# A helical minibinder against a bacterial AraC effector-binding domain

The starting design is a 90-residue minibinder that lays its second helix across the target, a bacterial AraC effector-binding domain-containing protein. All structures and binding effects here are computed predictions, with no experimental measurement behind them.

Target sequence: MTKGFKIIGISVRTSNRDNQAAQDLGNLWNQFYSENIFDKIPNKASNKILSIYTDYKSDYTDEYTTIIGVPVTSLENIPKGLIGREFEPDNFQKFTAKGEMPKAVVEVWCNIWDKDKDLNRKYSYDFEVYDEKSQNGSDSEVEIYIATNNHS

Starting design: SEAEEEFRAITELYNAIMEQAERELERLERSGGGSDEERARKLFRLIVIVAVLFYWIKNMVANGADEDQVLSDIAFLERLLRELKRFLRQ

Predicted starting complex, target first:
């Protein structure tokens, strides 16, 4: 279960159709690092980088917004070119991707999509957490949070 | 390098199979649902997964990532591409 949070970062509107997301997500991550976005974000609440999927038109088969950003304590003084968002508290089911990236994360998402209806997904927002555990070669870990209508 | 040669080879296979897969998905979606709806959903998932992995590897090669890691990921992509090809033959 996750409390609400504020985030500052960069975003793109995309979909999983026509290889759009595959290219847009890669470009967004490249932008995040090449433009030193992490260093530009003020008021950091943590050193974690979140990849957030939100503003779903329907489900994973349709348009959605992706945000790459860092949790912050305040949305004041958002740098030019960056966006700020606030996310309400929600209920999540957590999955842990363990192993070499990107294979480990890809395999977890495959399982999530195979169980899509069984998970009772809310499609409010979903996110992946990247910190020092995510950069440990074959021992890497990435947590993936899926919003659900269920209580744990 | 070996990784670069392998990536050029997998790119040709990727382009050929994905072109076929995208056409089949369009065909299934035009058919108006019915028995083809589940097949379209499975095909859609495979297309997305394969594309994400392909562009990940492309970025690794462009950025000079570790050769053994790139080759391992190419092998994984090749397995997924062959699974997709088998799916298209059904």

At one end of binder helix 2, Phe44 nestles among the target's loop residues Asn16, Arg17, Tyr60 and Thr61, and Arg45 pairs with target Asp114. The middle of the helix covers target Cys110, Trp113 and Ala22, and farther along, binder Trp56 meets target Met101 and Pro102. Helices 1 and 3 supply the flanks.

## The central helix and its flanks

The first mutant, with leucine in place of both Ala51 and Arg79, is strongly disfavored by the calculation. It has no reliable docked arrangement, so its contacts cannot be read. Binder Ala51 sits against target Asn19, where leucine may not fit, although the helix 3 mutation near target Lys103 could also be responsible.

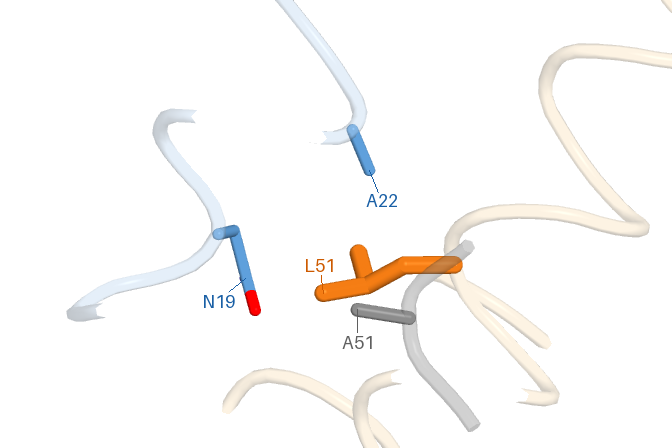
Leucine in place of Ala51 beside target Asn19 and Ala22, with the old side chain gray, the new one orange and target residues blue. Only one of the repeated predictions is pictured each time, with dashes for its possible hydrogen bonds; the text goes by what most predictions agree on, which may be fewer bonds.

Leucine in place of Phe44, with tyrosine in place of Asp73, underperforms in silico. Leucine keeps target Asn16 and Thr61 but loses Arg17 and Tyr60. On helix 3, the tyrosine gains packing against target Glu100 and Pro102 and a hydrogen bond to the Met101 backbone. Losing the ring at 44 plausibly outweighs those gains.

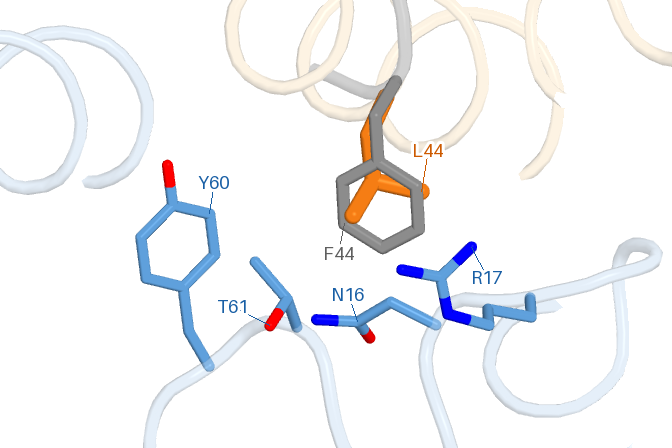
Leucine in place of Phe44, among target Asn16, Arg17, Tyr60 and Thr61.

Aspartate in place of Glu29, on helix 1, is predicted to be tolerated, with essentially no change. The shorter acid gives up the salt bridge to target Arg17, while binder Asn63 picks up a hydrogen bond to target Asn30. The bridge seems dispensable, and the starting design remains the current lead.

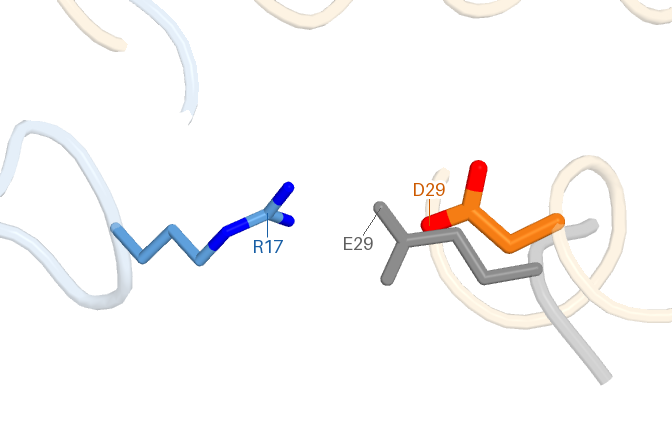
Aspartate in place of Glu29, near target Arg17.

## The surface from target Pro102 to Trp113

The calculation favors phenylalanine in place of Trp56 together with asparagine in place of Asp73. The smaller ring moves from target Met101 and Pro102 toward Trp29, and binder Met60 settles against Pro102. Where the aspartate only grazed that proline, Asn73 lies against it and hydrogen-bonds to the target backbone at Met101 and Lys103, as suits an amide that can both donate and accept. Either mutation may account for the gain, and both enter the current lead.

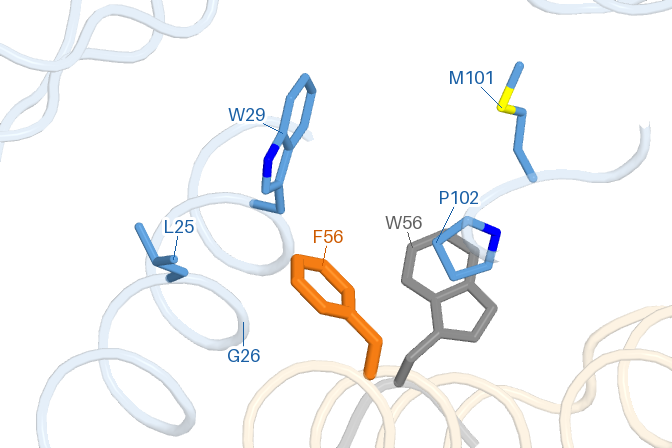
Phenylalanine in place of Trp56, with target Trp29, Met101 and Pro102.

Glutamine in place of Ile49, midway along helix 2, is far superior by the score and is carried forward. Isoleucine touches target Cys110 and Trp113, and glutamine only Cys110, so local contacts do not explain the gain. Elsewhere, binder Arg45 recovers its salt bridge to target Asp114, and binder Leu53 and Gln69 reach target Lys103 and Glu100, respectively. An unbranched side chain may let the whole helix seat better.

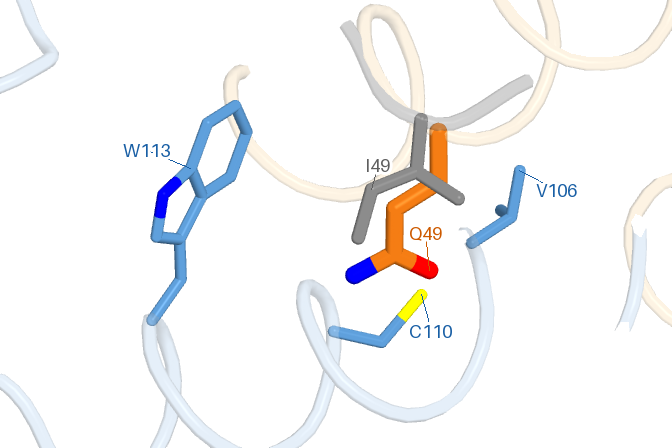
Glutamine in place of Ile49, facing target Val106, Cys110 and Trp113.

## Around target Asn19 and Tyr60

A mutant with valine in place of Leu25, serine in place of Glu29 and glycine in place of Ala51 underperforms the current lead badly in silico. The helix 1 positions lose a glancing contact and the salt bridge with target Arg17, while glycine, like alanine, only skims target Asn19 and Ala22. Since the bridge looked dispensable earlier, a likelier cost is that all three new residues are poorer helix formers.

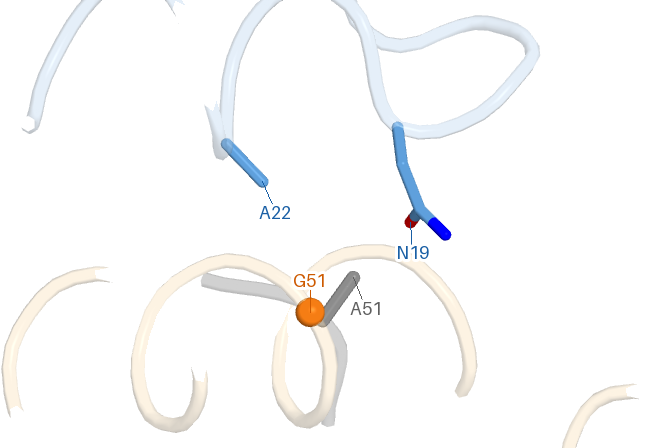
Glycine in place of Ala51, beside target Asn19 and Ala22.

Combining glutamine in place of Arg45, phenylalanine in place of Tyr55 and isoleucine in place of Asn59 is predicted to be damaging. Gln45 keeps target Tyr60 and Trp113, even bonding to the latter's backbone, but cannot form the salt bridge to Asp114. Phe55 retains target Ala22 and Gln23, and Ile59 trades target Asn30 for Gly26. The lost charge pair is a reasonable suspect, though it is not tested alone.

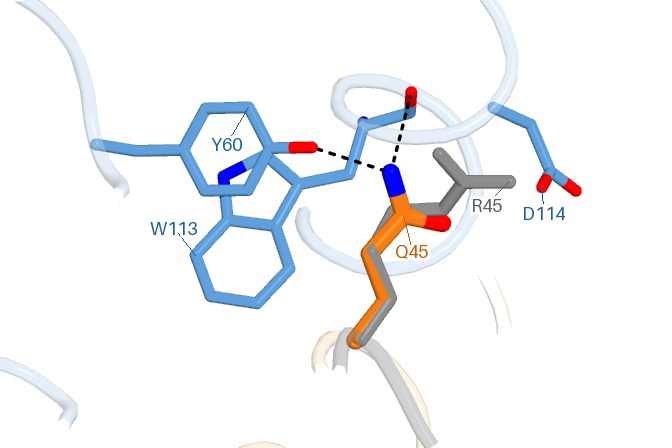
Glutamine in place of Arg45, with target Tyr60, Trp113 and Asp114.

Lysine in place of Glu22, paired with leucine in place of Phe44, is far inferior by the score. The lysine removes a like-charge approach between helix 1 and target Asp18, which ought to help, but it only brushes Asn19. Leu44 holds just Thr61 of the target's loop cluster, again suggesting that this site needs a broad ring.

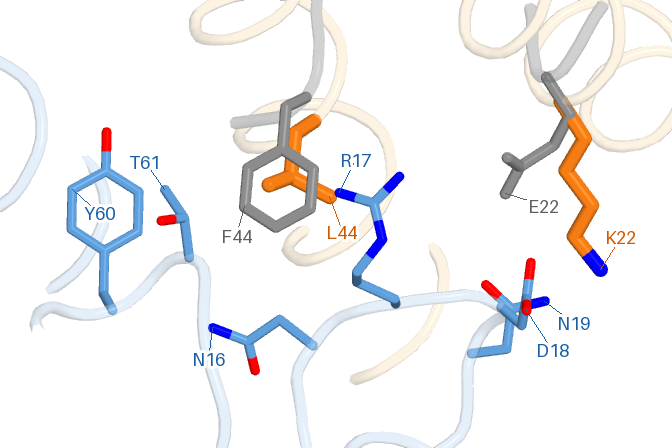
Leucine in place of Phe44 and lysine in place of Glu22, near target Asn16 to Asn19, Tyr60 and Thr61.

## The aromatic contacts near target Pro102 and Lys103

With tryptophan in place of both Phe56 and Phe76, the design is heavily disfavored by the calculation. Trp56 exchanges target Trp29 for Met101, and Trp76, on helix 3, keeps target Lys103 but loses Glu107. Binder Leu53, Met60 and Gln69 also lose contacts, as though the larger rings prop this end of the interface open.

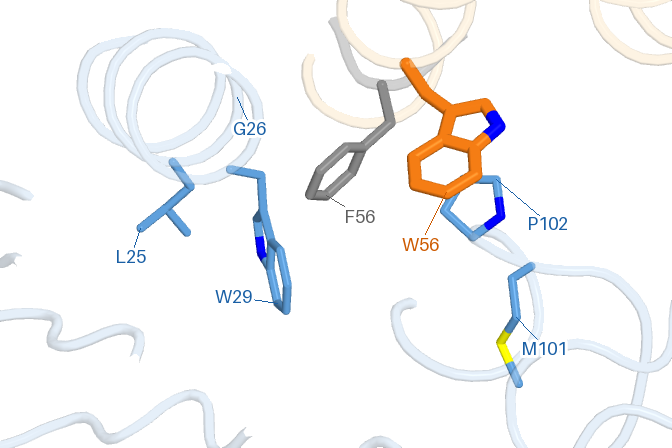
Tryptophan in place of Phe56, with target Trp29, Met101 and Pro102.

Methionine in place of both Phe56 and Phe76 underperforms by a wide margin in silico. Met56 keeps target Pro102 without Trp29, and Met76 makes no lasting contact. The binder shifts, drawing its Phe44 off target Arg17 and Thr61 and its Arg45 off target Tyr60. Flexible chains apparently locate the binder less well than the phenyl rings do.

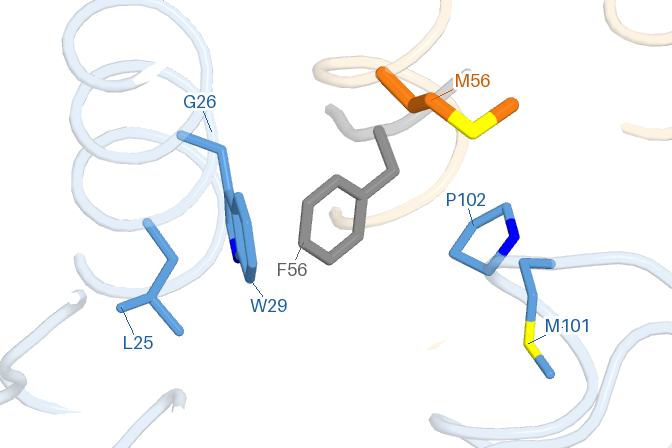
Methionine in place of Phe56, with target Trp29, Met101 and Pro102.

## The loop cluster and target Asp114

Threonine in place of Tyr14, leucine in place of Phe44 and aspartate in place of Arg45 are together predicted to be severely damaging. No dependable placement emerges, leaving only the old contacts to reason from. Binder Tyr14, on helix 1, merely skirts target Asn19, so suspicion falls on removing the ring from the loop cluster and putting an acid opposite target Asp114.

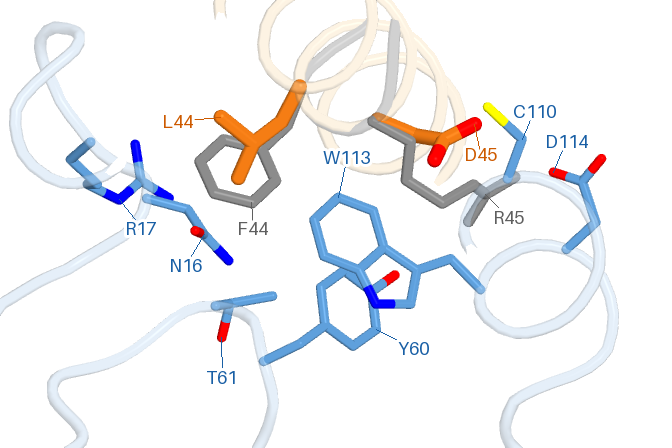
Leucine in place of Phe44 and aspartate in place of Arg45, overlaid on the current lead's pose near target Arg17, Tyr60, Trp113 and Asp114.

The calculation strongly disfavors arginine in place of Glu22 with histidine in place of Phe44. Both form hydrogen bonds, Arg22 to target Asn19 and His44 to the backbone of target Asn16. However, histidine lets go of target Arg17, Tyr60 and Thr61, and binder Glu29 loses its salt bridge. New polar bonds seem a poor exchange for phenylalanine's packing.

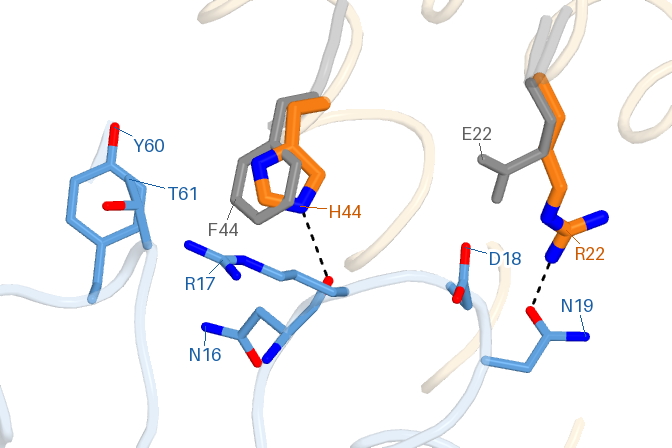
Histidine in place of Phe44 and arginine in place of Glu22, near target Asn16 to Asn19, Tyr60 and Thr61.

## The target helices on either side of helix 2

Lysine in place of Tyr55 is about level by the score, and the current lead stands. Like the ring, the lysine lies along target Ala22 and Gln23, and it extends to Gly26 and hydrogen-bonds to Asn27. Its aliphatic stem seems an adequate substitute for an aromatic here.

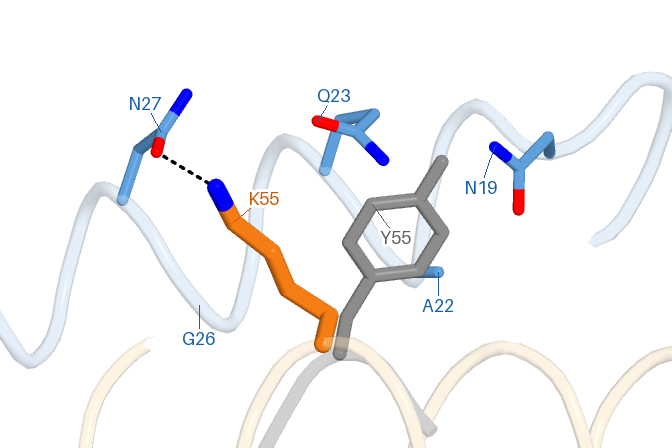
Lysine in place of Tyr55, along target Ala22, Gln23, Gly26 and Asn27.

A mutant carrying glutamate in place of Arg45 and methionine in place of Phe76 is inferior by the score. Glu45 leaves target Tyr60 and Trp113 for Cys110 and sits near the like-charged Asp114, while Met76 loses target Glu107. The binder slides, and its Arg41 and Lys42 pair with Asp114 instead, perhaps cushioning the loss, though its Phe44 leaves target Arg17 and Thr61.

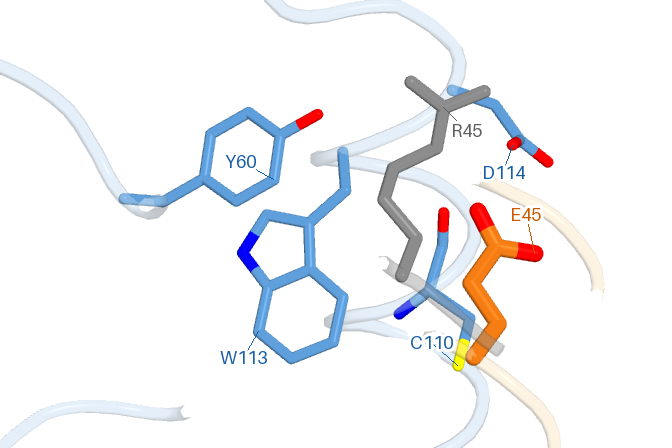
Glutamate in place of Arg45, with target Tyr60, Cys110, Trp113 and Asp114.

Arginine in place of Leu46, together with lysine in place of Tyr55, outperforms the current lead in silico and replaces it. Lys55 repeats its earlier contacts, including the bond to target Asn27, and binder Leu53 gains target Val106. Because the lysine alone was neutral, the difference points to Arg46, by itself or in combination. That helix 2 position has no persistent target contact before or after, so the mechanism is unclear.

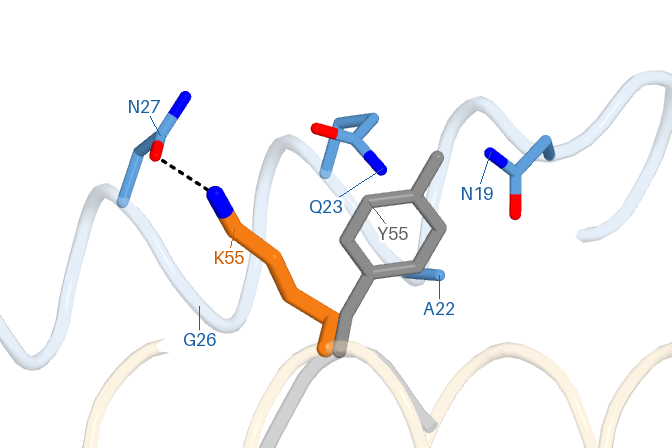
Lysine in place of Tyr55, beside target Ala22, Gln23, Gly26 and Asn27.

Methionine in place of Gln49, isoleucine in place of Val52 and lysine in place of Arg79 are jointly predicted to be advantageous, and all are kept. Where glutamine meets only target Cys110, methionine spreads across Val106, Trp109, Cys110 and Trp113, a hydrophobic patch suited to a pliable, nonpolar chain. Ile52 stays on target Ala22, and Lys79 drops a faint contact with target Glu107. Met49 offers the most visible explanation, but its share is not isolated.

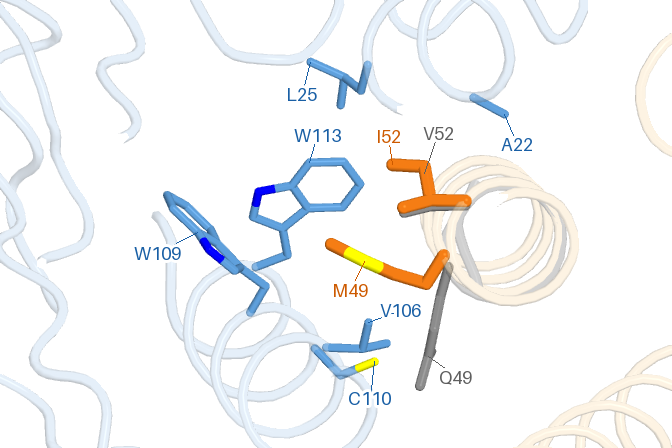
Methionine in place of Gln49 and isoleucine in place of Val52, with target Ala22, Val106, Trp109, Cys110 and Trp113.

## The whole interface

This last mutant is the best of the run and far superior to the start by the score. It carries Arg46, Met49, Ile52, Lys55, Phe56, Asn73 and Lys79.

Final design: SEAEEEFRAITELYNAIMEQAERELERLERSGGGSDEERARKLFRRIVMVAILFKFIKNMVANGADEDQVLSNIAFLEKLLRELKRFLRQ

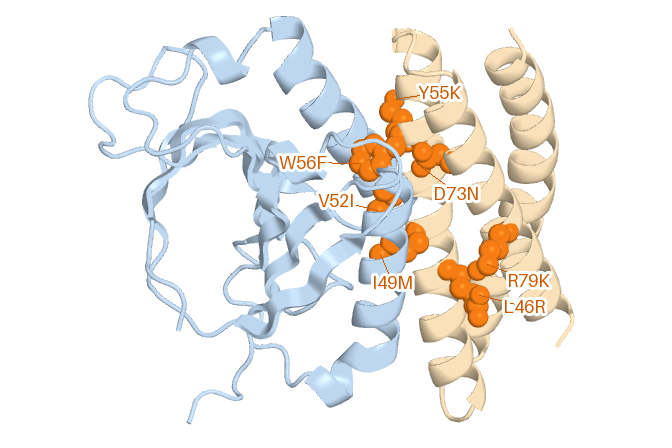
The final complex, with the target pale blue, the binder pale orange and side chains that differ from the start as orange spheres.

The predictions favor a central helix held at both ends, though much of the evidence comes from combined mutations. At one end, they favor phenylalanine at binder position 44 for the target's loop cluster and arginine at 45 for target Tyr60, Trp113 and Asp114. At the other, they favor phenylalanines at 56 and 76, against target Trp29, Pro102, Lys103 and Glu107, with an amide at 73 bonding to the target backbone. In between, binder position 49 does best with a long, unbranched side chain facing target Cys110, while 55 accepts tyrosine or lysine.

The calculations argue against leucine or histidine at binder position 44, a neutral or acidic residue at 45, and bulkier or floppier pairs at 56 and 76. Both mutants that replace binder Ala51 also fare very poorly, so alanine is the safer predicted choice where the helix passes target Asn19.